Fitting a nanobody to a DUF1858 domain

The nanobody in this study covers a mostly helical surface of a DUF1858 domain-containing protein from Eubacteriales, where greasy side chains lie among polar and charged ones. All structures and outcomes here come from computation, not from experiment.

The target sequence: MIVLNEKVIDFNKTIYELCSSDQSISRILAEIGFTDILKLGMINTVGRFMTIPKGASLKKLDLNMVIQAFKEQGYVVIT

The starting nanobody: QVQLQESGGGLVQPGGSLRLSCIASGRVSSILATGWFRQVPGKERTFVSGIFFSDGSTYYVNSVKGRFTISRDRAKNTVYLQMNSLKPEDTAVYYCAAFVLDDPKDYWGQGTQVTVSS

Residues are numbered sequentially along each chain, not by an antibody scheme. Every replacement is made in the nanobody and judged against the working design, the best one so far.

1. What does Phe52→Trp/Pro104→Ala do to binding? Predicted binding improves. In CDR2, Trp52 keeps the old ring's contacts with target Val46, Phe49, Met50, Lys54 and Leu58, and its indole NH allows a new hydrogen bond to the Phe49 backbone. In CDR3, Ala104 brushes target Met42 instead of Lys39, while Asp102 loses its contacts with target Asp36 and Lys59. The new bond may explain the gain, though it is not tested alone. Both replacements are kept.

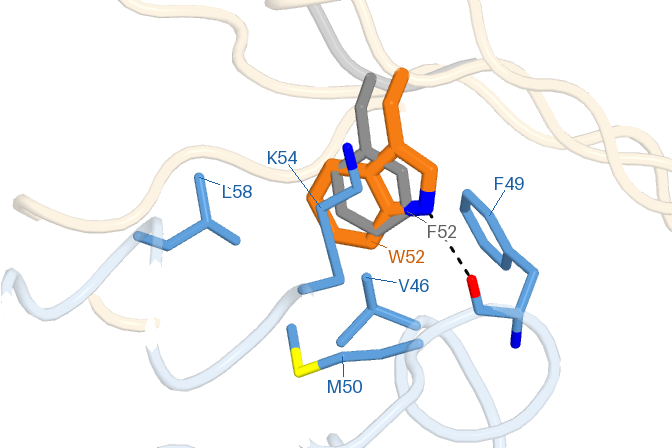
Phe52→Trp beside target Val46, Phe49, Met50, Lys54 and Leu58, with the old side chain gray, the new one orange and the target blue. Dashes in these pictures mark polar contacts in a single prediction; the text counts only contacts that most of the models share.

2. What is the verdict on Gly35→Asp? Very unfavourable: predicted binding falls sharply. Gly35, in CDR1, just grazes target Phe49, and with aspartate there no reliable complex emerges. A charge next to that greasy ring is probably costly to bury.

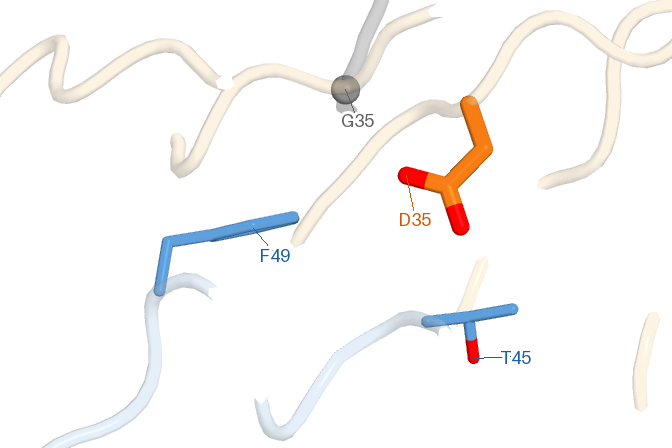
Gly35→Asp near target Thr45 and Phe49.

3. Is Ala33→Glu an improvement on the working design? No, it is predicted to be a long step backward. The small methyl of Ala33 rests against target Phe49. Glutamate brings both length and charge to this nonpolar contact, which may be why its placement on the target becomes uncertain.

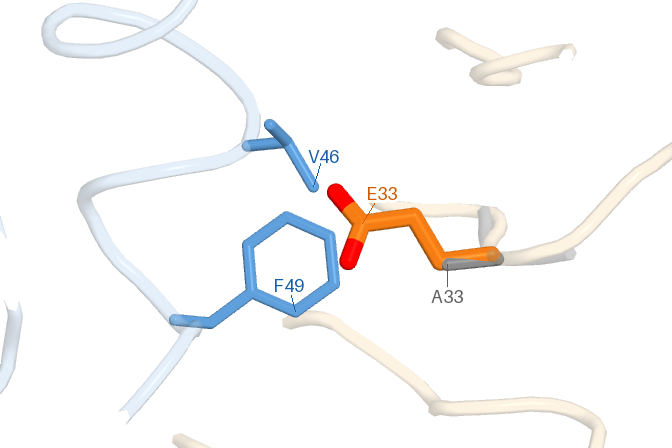
Ala33→Glu overlaid on the working design's pose, near target Val46 and Phe49.

4. Does Gly50→Glu/Asp55→Val improve, impair or maintain binding? It likely impairs it severely, leaving no dependable model of the complex. The pair puts an acid where CDR2's Gly50 skims target Phe49, and removes Asp55's salt bridge to target Lys54. Either could do harm.

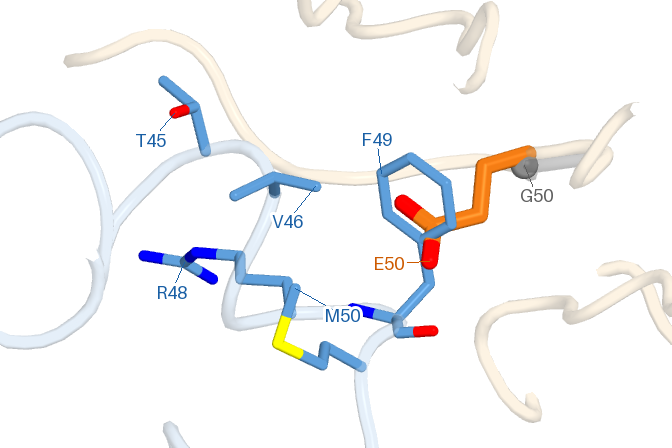
Gly50→Glu overlaid on the working design's pose, near target Val46, Arg48 and Phe49.

5. How does binding respond to Gly50→Ile/Trp52→Tyr/Ser57→Arg/Phe99→Trp? It is predicted to be much weaker, with no clear docking position. Ser57 had hydrogen-bonded to target Lys54, which an arginine might repel. Trp52's indole is gone, and both Gly50 and CDR3's Phe99 grow bulkier beside the target's nonpolar patch. The blame cannot be divided.

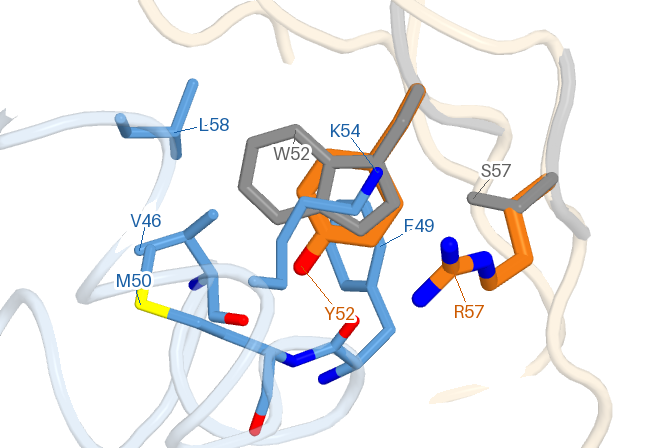
Trp52→Tyr/Ser57→Arg overlaid on the working design's pose, near target Phe49, Met50 and Lys54.

6. How should we judge Phe99→His/Leu101→Ile? Unfavourably: predicted binding goes down. Phe99 lies against target Met42 and Val46, whereas the smaller histidine keeps only Val46. Ile101 also gives up leucine's faint touch on target Asp36. Thinner CDR3 packing is a plausible cause, but neither replacement is isolated.

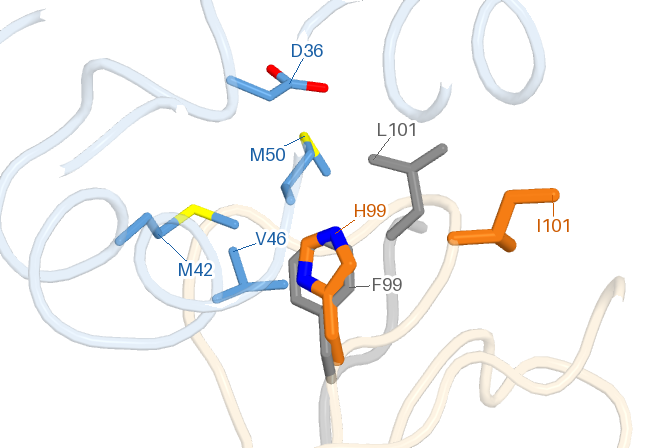
Phe99→His/Leu101→Ile near target Asp36, Met42, Val46 and Met50.

7. Does Trp52→Leu/Asp102→Ser/Asp103→Leu/Asp106→Thr beat the working design? No, the two are predicted to be roughly equal. Leu52 retains only target Phe49 and Lys54 and loses the backbone hydrogen bond. In CDR3, Thr106 keeps aspartate's hold on target Thr45 and adds a bond to the Gly41 backbone, while Leu101 settles against target Asp36. Positions 102 and 103 make no lasting contact before or after. Gains and losses may cancel, and the working design stays.

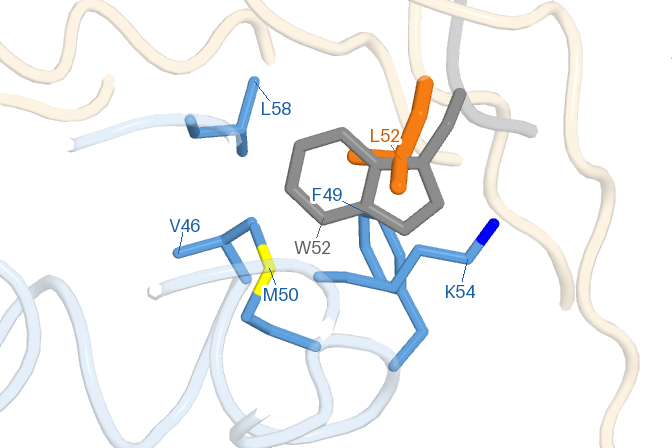
Trp52→Leu beside target Val46, Phe49, Met50, Lys54 and Leu58.

8. Will Gly35→Val help, hurt or make no difference? It likely hurts. Valine presses on target Phe49 where glycine only grazed it, but the nanobody's Ser57 loses its hydrogen bond to target Lys54. Even an uncharged side chain here may nudge the partners out of register.

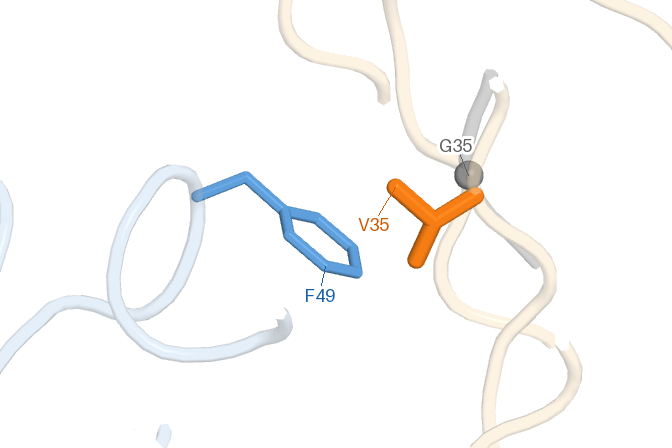
Gly35→Val beside target Phe49.

9. What is the effect of Asp106→Thr alone? Modelled binding improves. Both residues hydrogen-bond to target Thr45 and pack against it, so the contacts do not explain the gain. Perhaps a neutral hydroxyl is cheaper to shield from water than a carboxylate. Thr106 joins the working design.

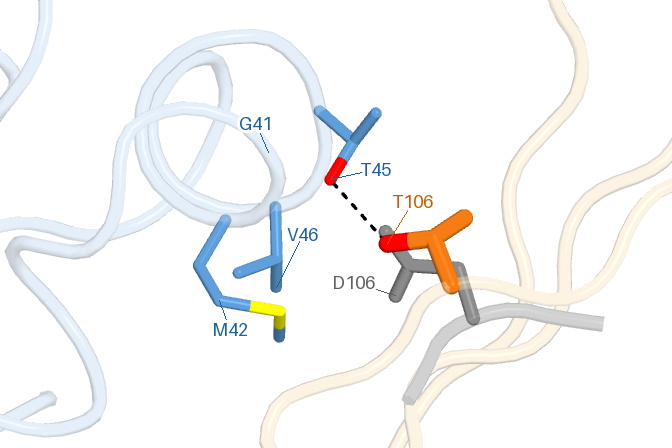
Asp106→Thr near target Gly41, Met42, Thr45 and Val46.

10. Where does the verdict fall on Ser54→Asp/Val100→Asp? It is favourable: predicted binding goes up. The nanobody's Ser54 hardly reaches target Lys54, but aspartate forms a salt bridge with it. Asp100 brushes target Met42, where valine had no regular partner. The charge pairing seems the likelier contributor, and both replacements are carried forward.

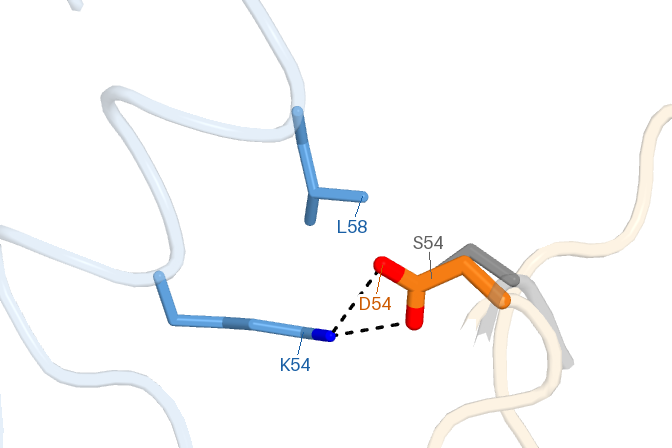
Ser54→Asp near target Lys54 and Leu58.

11. Is Leu32→Val/Thr34→Val/Phe99→His/Asp102→Thr a step forward? Yes, it is a predicted improvement. His99 packs against target Thr45, Val46 and Phe49, as phenylalanine does in the working design, so histidine can serve here despite design 6. Position 34 still skims target Phe49, and positions 32 and 102 still lack a consistent partner. Asp54 newly leans on target Leu58, but the contacts single out no cause. All four replacements are kept.

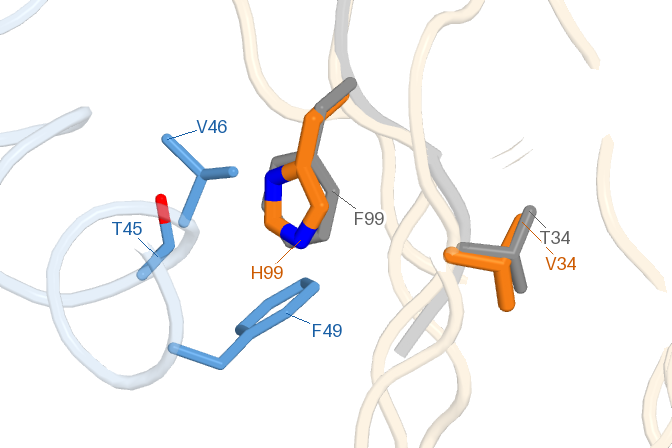
Phe99→His/Thr34→Val near target Thr45, Val46 and Phe49.

12. Should Gly35→Gln/Ile51→Arg/Leu101→His/Lys105→Arg raise, lower or preserve binding? It likely lowers it greatly. Gln35 pushes against target Phe49, and His101 trades leucine's packing on target Met50 for a glancing touch on Leu58. Both arginines remain marginal, like their predecessors. His99 loses target Thr45 and Phe49, and Asp54 loses target Leu58, suggesting a disturbance across the interface.

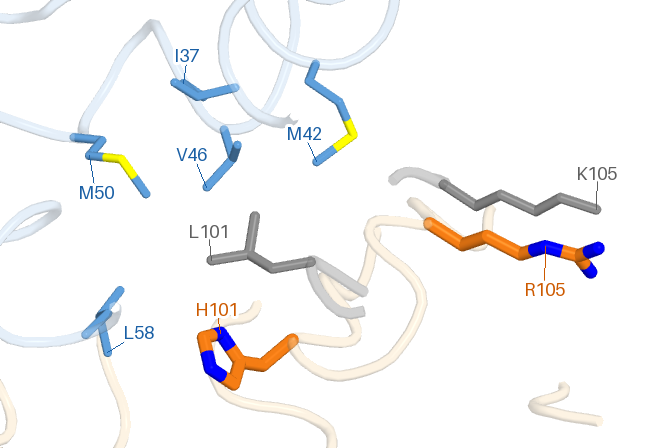
Leu101→His/Lys105→Arg near target Ile37, Met42, Val46, Met50 and Leu58.

13. What happens with Val34→Arg/Gly35→His? Predicted binding is badly impaired. Arg34 gives up valine's light touch on target Phe49, while His35 packs against that ring. Meanwhile Ala33's packing and Trp52's hydrogen bond to the same residue disappear, as does framework Phe47's contact with target Arg48. Once again, filling position 35 appears to displace better contacts.

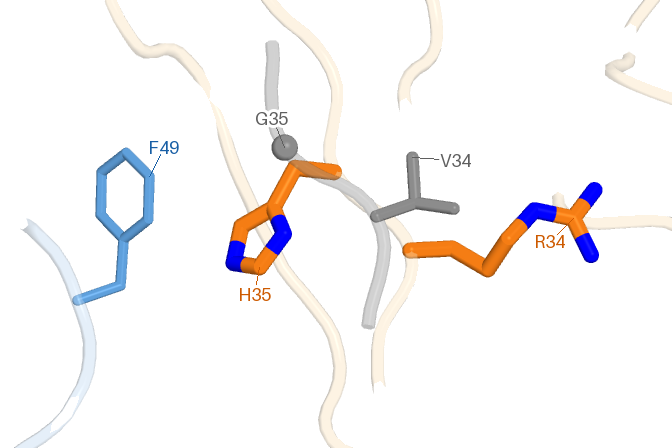
Gly35→His/Val34→Arg beside target Phe49.

14. How does Gly50→Pro/Leu101→Val rate? Very unfavourably: predicted binding drops steeply, and no convincing complex forms. Proline could distort the strand where Gly50 approaches target Phe49, and valine may be too short to reach target Met50 as Leu101 does.

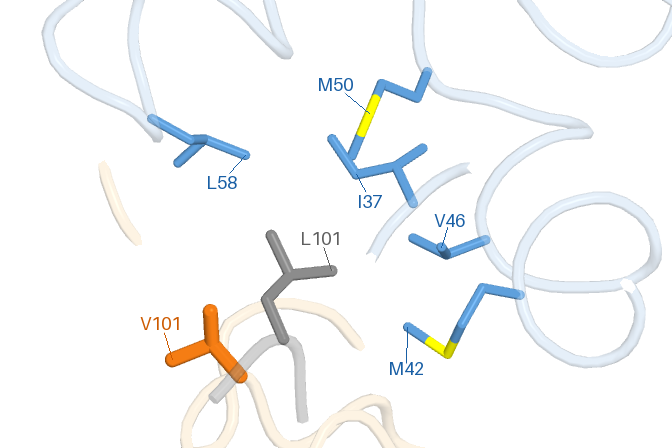
Leu101→Val overlaid on the working design's pose, near target Val46, Met50 and Leu58.

15. Does Trp52→Leu/Tyr59→Ser outdo the working design? No, it is predicted to be far worse, with no trustworthy pose. Two CDR2 rings leave target Phe49 together, and Tyr59 had also covered target Thr14. Leu52 was tolerated in design 7, which casts suspicion on losing the tyrosine, though the other residues differ too.

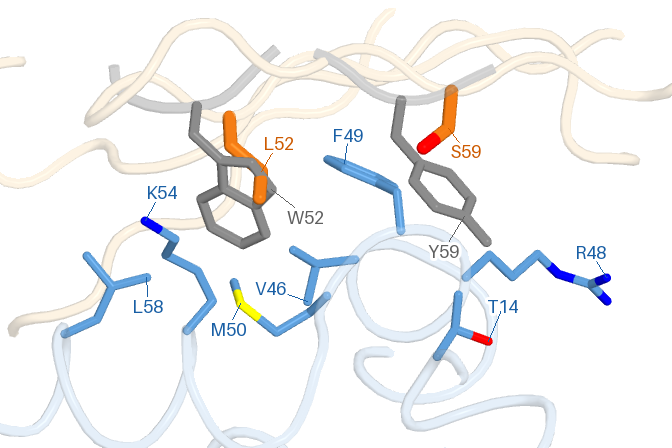
Trp52→Leu/Tyr59→Ser near target Thr14, Phe49, Met50 and Lys54.

16. Is Gly50→Ile by itself likely to strengthen, weaken or maintain binding? It likely weakens it drastically, and the nanobody finds no settled position. Isoleucine would suit target Phe49 chemically, so lack of room is the more plausible problem. That fits the glutamate and proline designs as well.

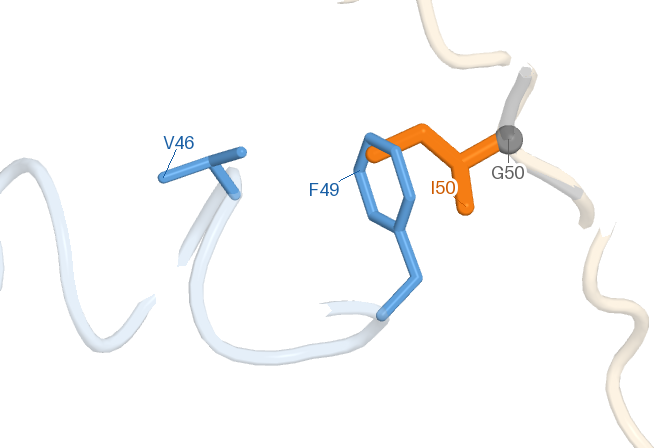
Gly50→Ile overlaid on the working design's pose, near target Val46 and Phe49.

17. What follows from Asp54→Ile/Asp100→His? Predicted binding is heavily impaired. Ile54 still packs on target Leu58 but cannot form the salt bridge to target Lys54, and a restored hydrogen bond from Ser57 does not make up the difference. His100 grazes target Met42 as aspartate did, while Ala104 shifts from target Lys39 to Met42. Together with design 10, this suggests that at least one of these acids matters.

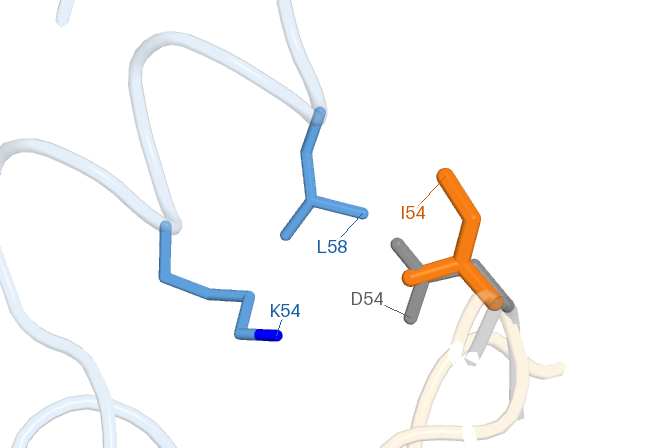
Asp54→Ile near target Lys54 and Leu58.

18. What is the call on Val34→Ala/Lys105→Tyr? Neutral: predicted binding is about flat. Old and new side chains only brush the target, position 34 at Phe49 and position 105 at Met42, which may explain the tolerance. Asp54 slips off target Leu58, and the working design is retained.

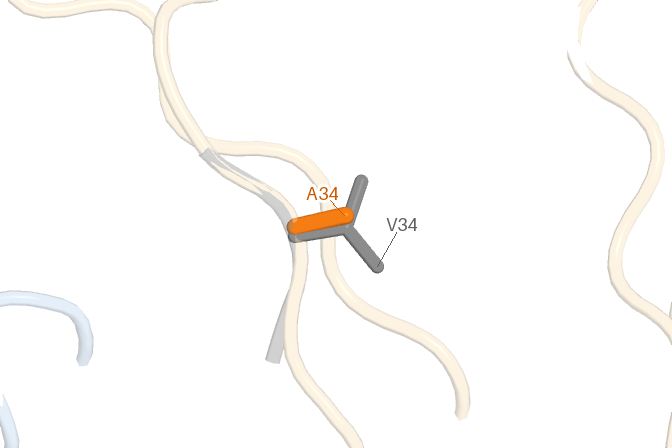
Val34→Ala, with no target residue close enough to be drawn.

19. Is Leu101→His alone an advance? No, it is a predicted step backward. Leucine nestles against target Met50, while the more polar histidine finds no stable partner. As in design 12, His99 loses target Thr45 and Phe49, and Asp54 loses target Leu58. Tyr59 gains target Thr51, apparently too little compensation. Leucine may help seat the whole CDR3 loop.

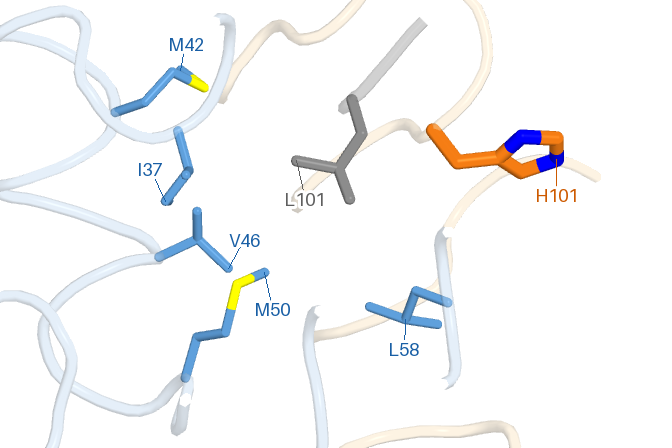
Leu101→His near target Ile37, Met42, Val46, Met50 and Leu58.

The best overall is design 11, which also carries the replacements from designs 1, 9 and 10. It is predicted to bind far better than the starting nanobody, with a confidently modelled interface.

Its sequence: QVQLQESGGGLVQPGGSLRLSCIASGRVSSIVAVGWFRQVPGKERTFVSGIWFDDGSTYYVNSVKGRFTISRDRAKNTVYLQMNSLKPEDTAVYYCAAHDLTDAKTYWGQGTQVTVSS

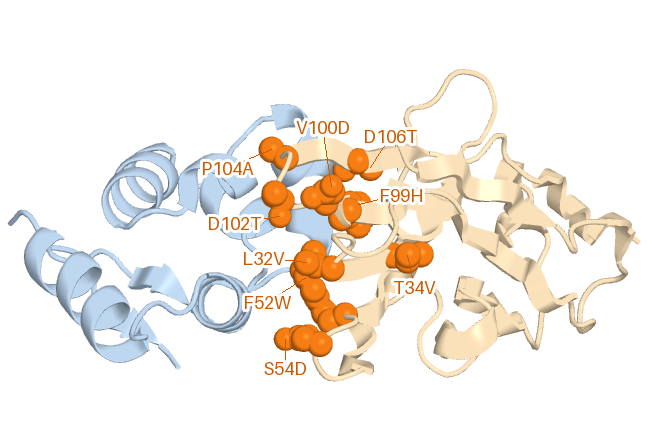
The final complex, with the target pale blue, the nanobody pale orange and the side chains that differ from the start as orange spheres.

The predictions favor a binder built around target Phe49, surrounding it with a small Ala33 and the rings of Phe47, Trp52, Tyr59 and histidine or phenylalanine at 99. Trp52 also offers a hydrogen bond to the target backbone, and nonpolar Leu101 covers target Met50. Target Lys54 is well matched by acids at binder positions 54 and 55, while target Thr45 suits a neutral hydrogen-bonding Thr106 alongside framework Phe37 and Trp108.

They also favor leaving space: glycine at binder positions 35 and 50 outperforms every design that replaces it. The things to avoid are bulk at those two sites, acids beside target Phe49, histidine at 101, and stripping away the CDR2 rings or the acids facing target Lys54.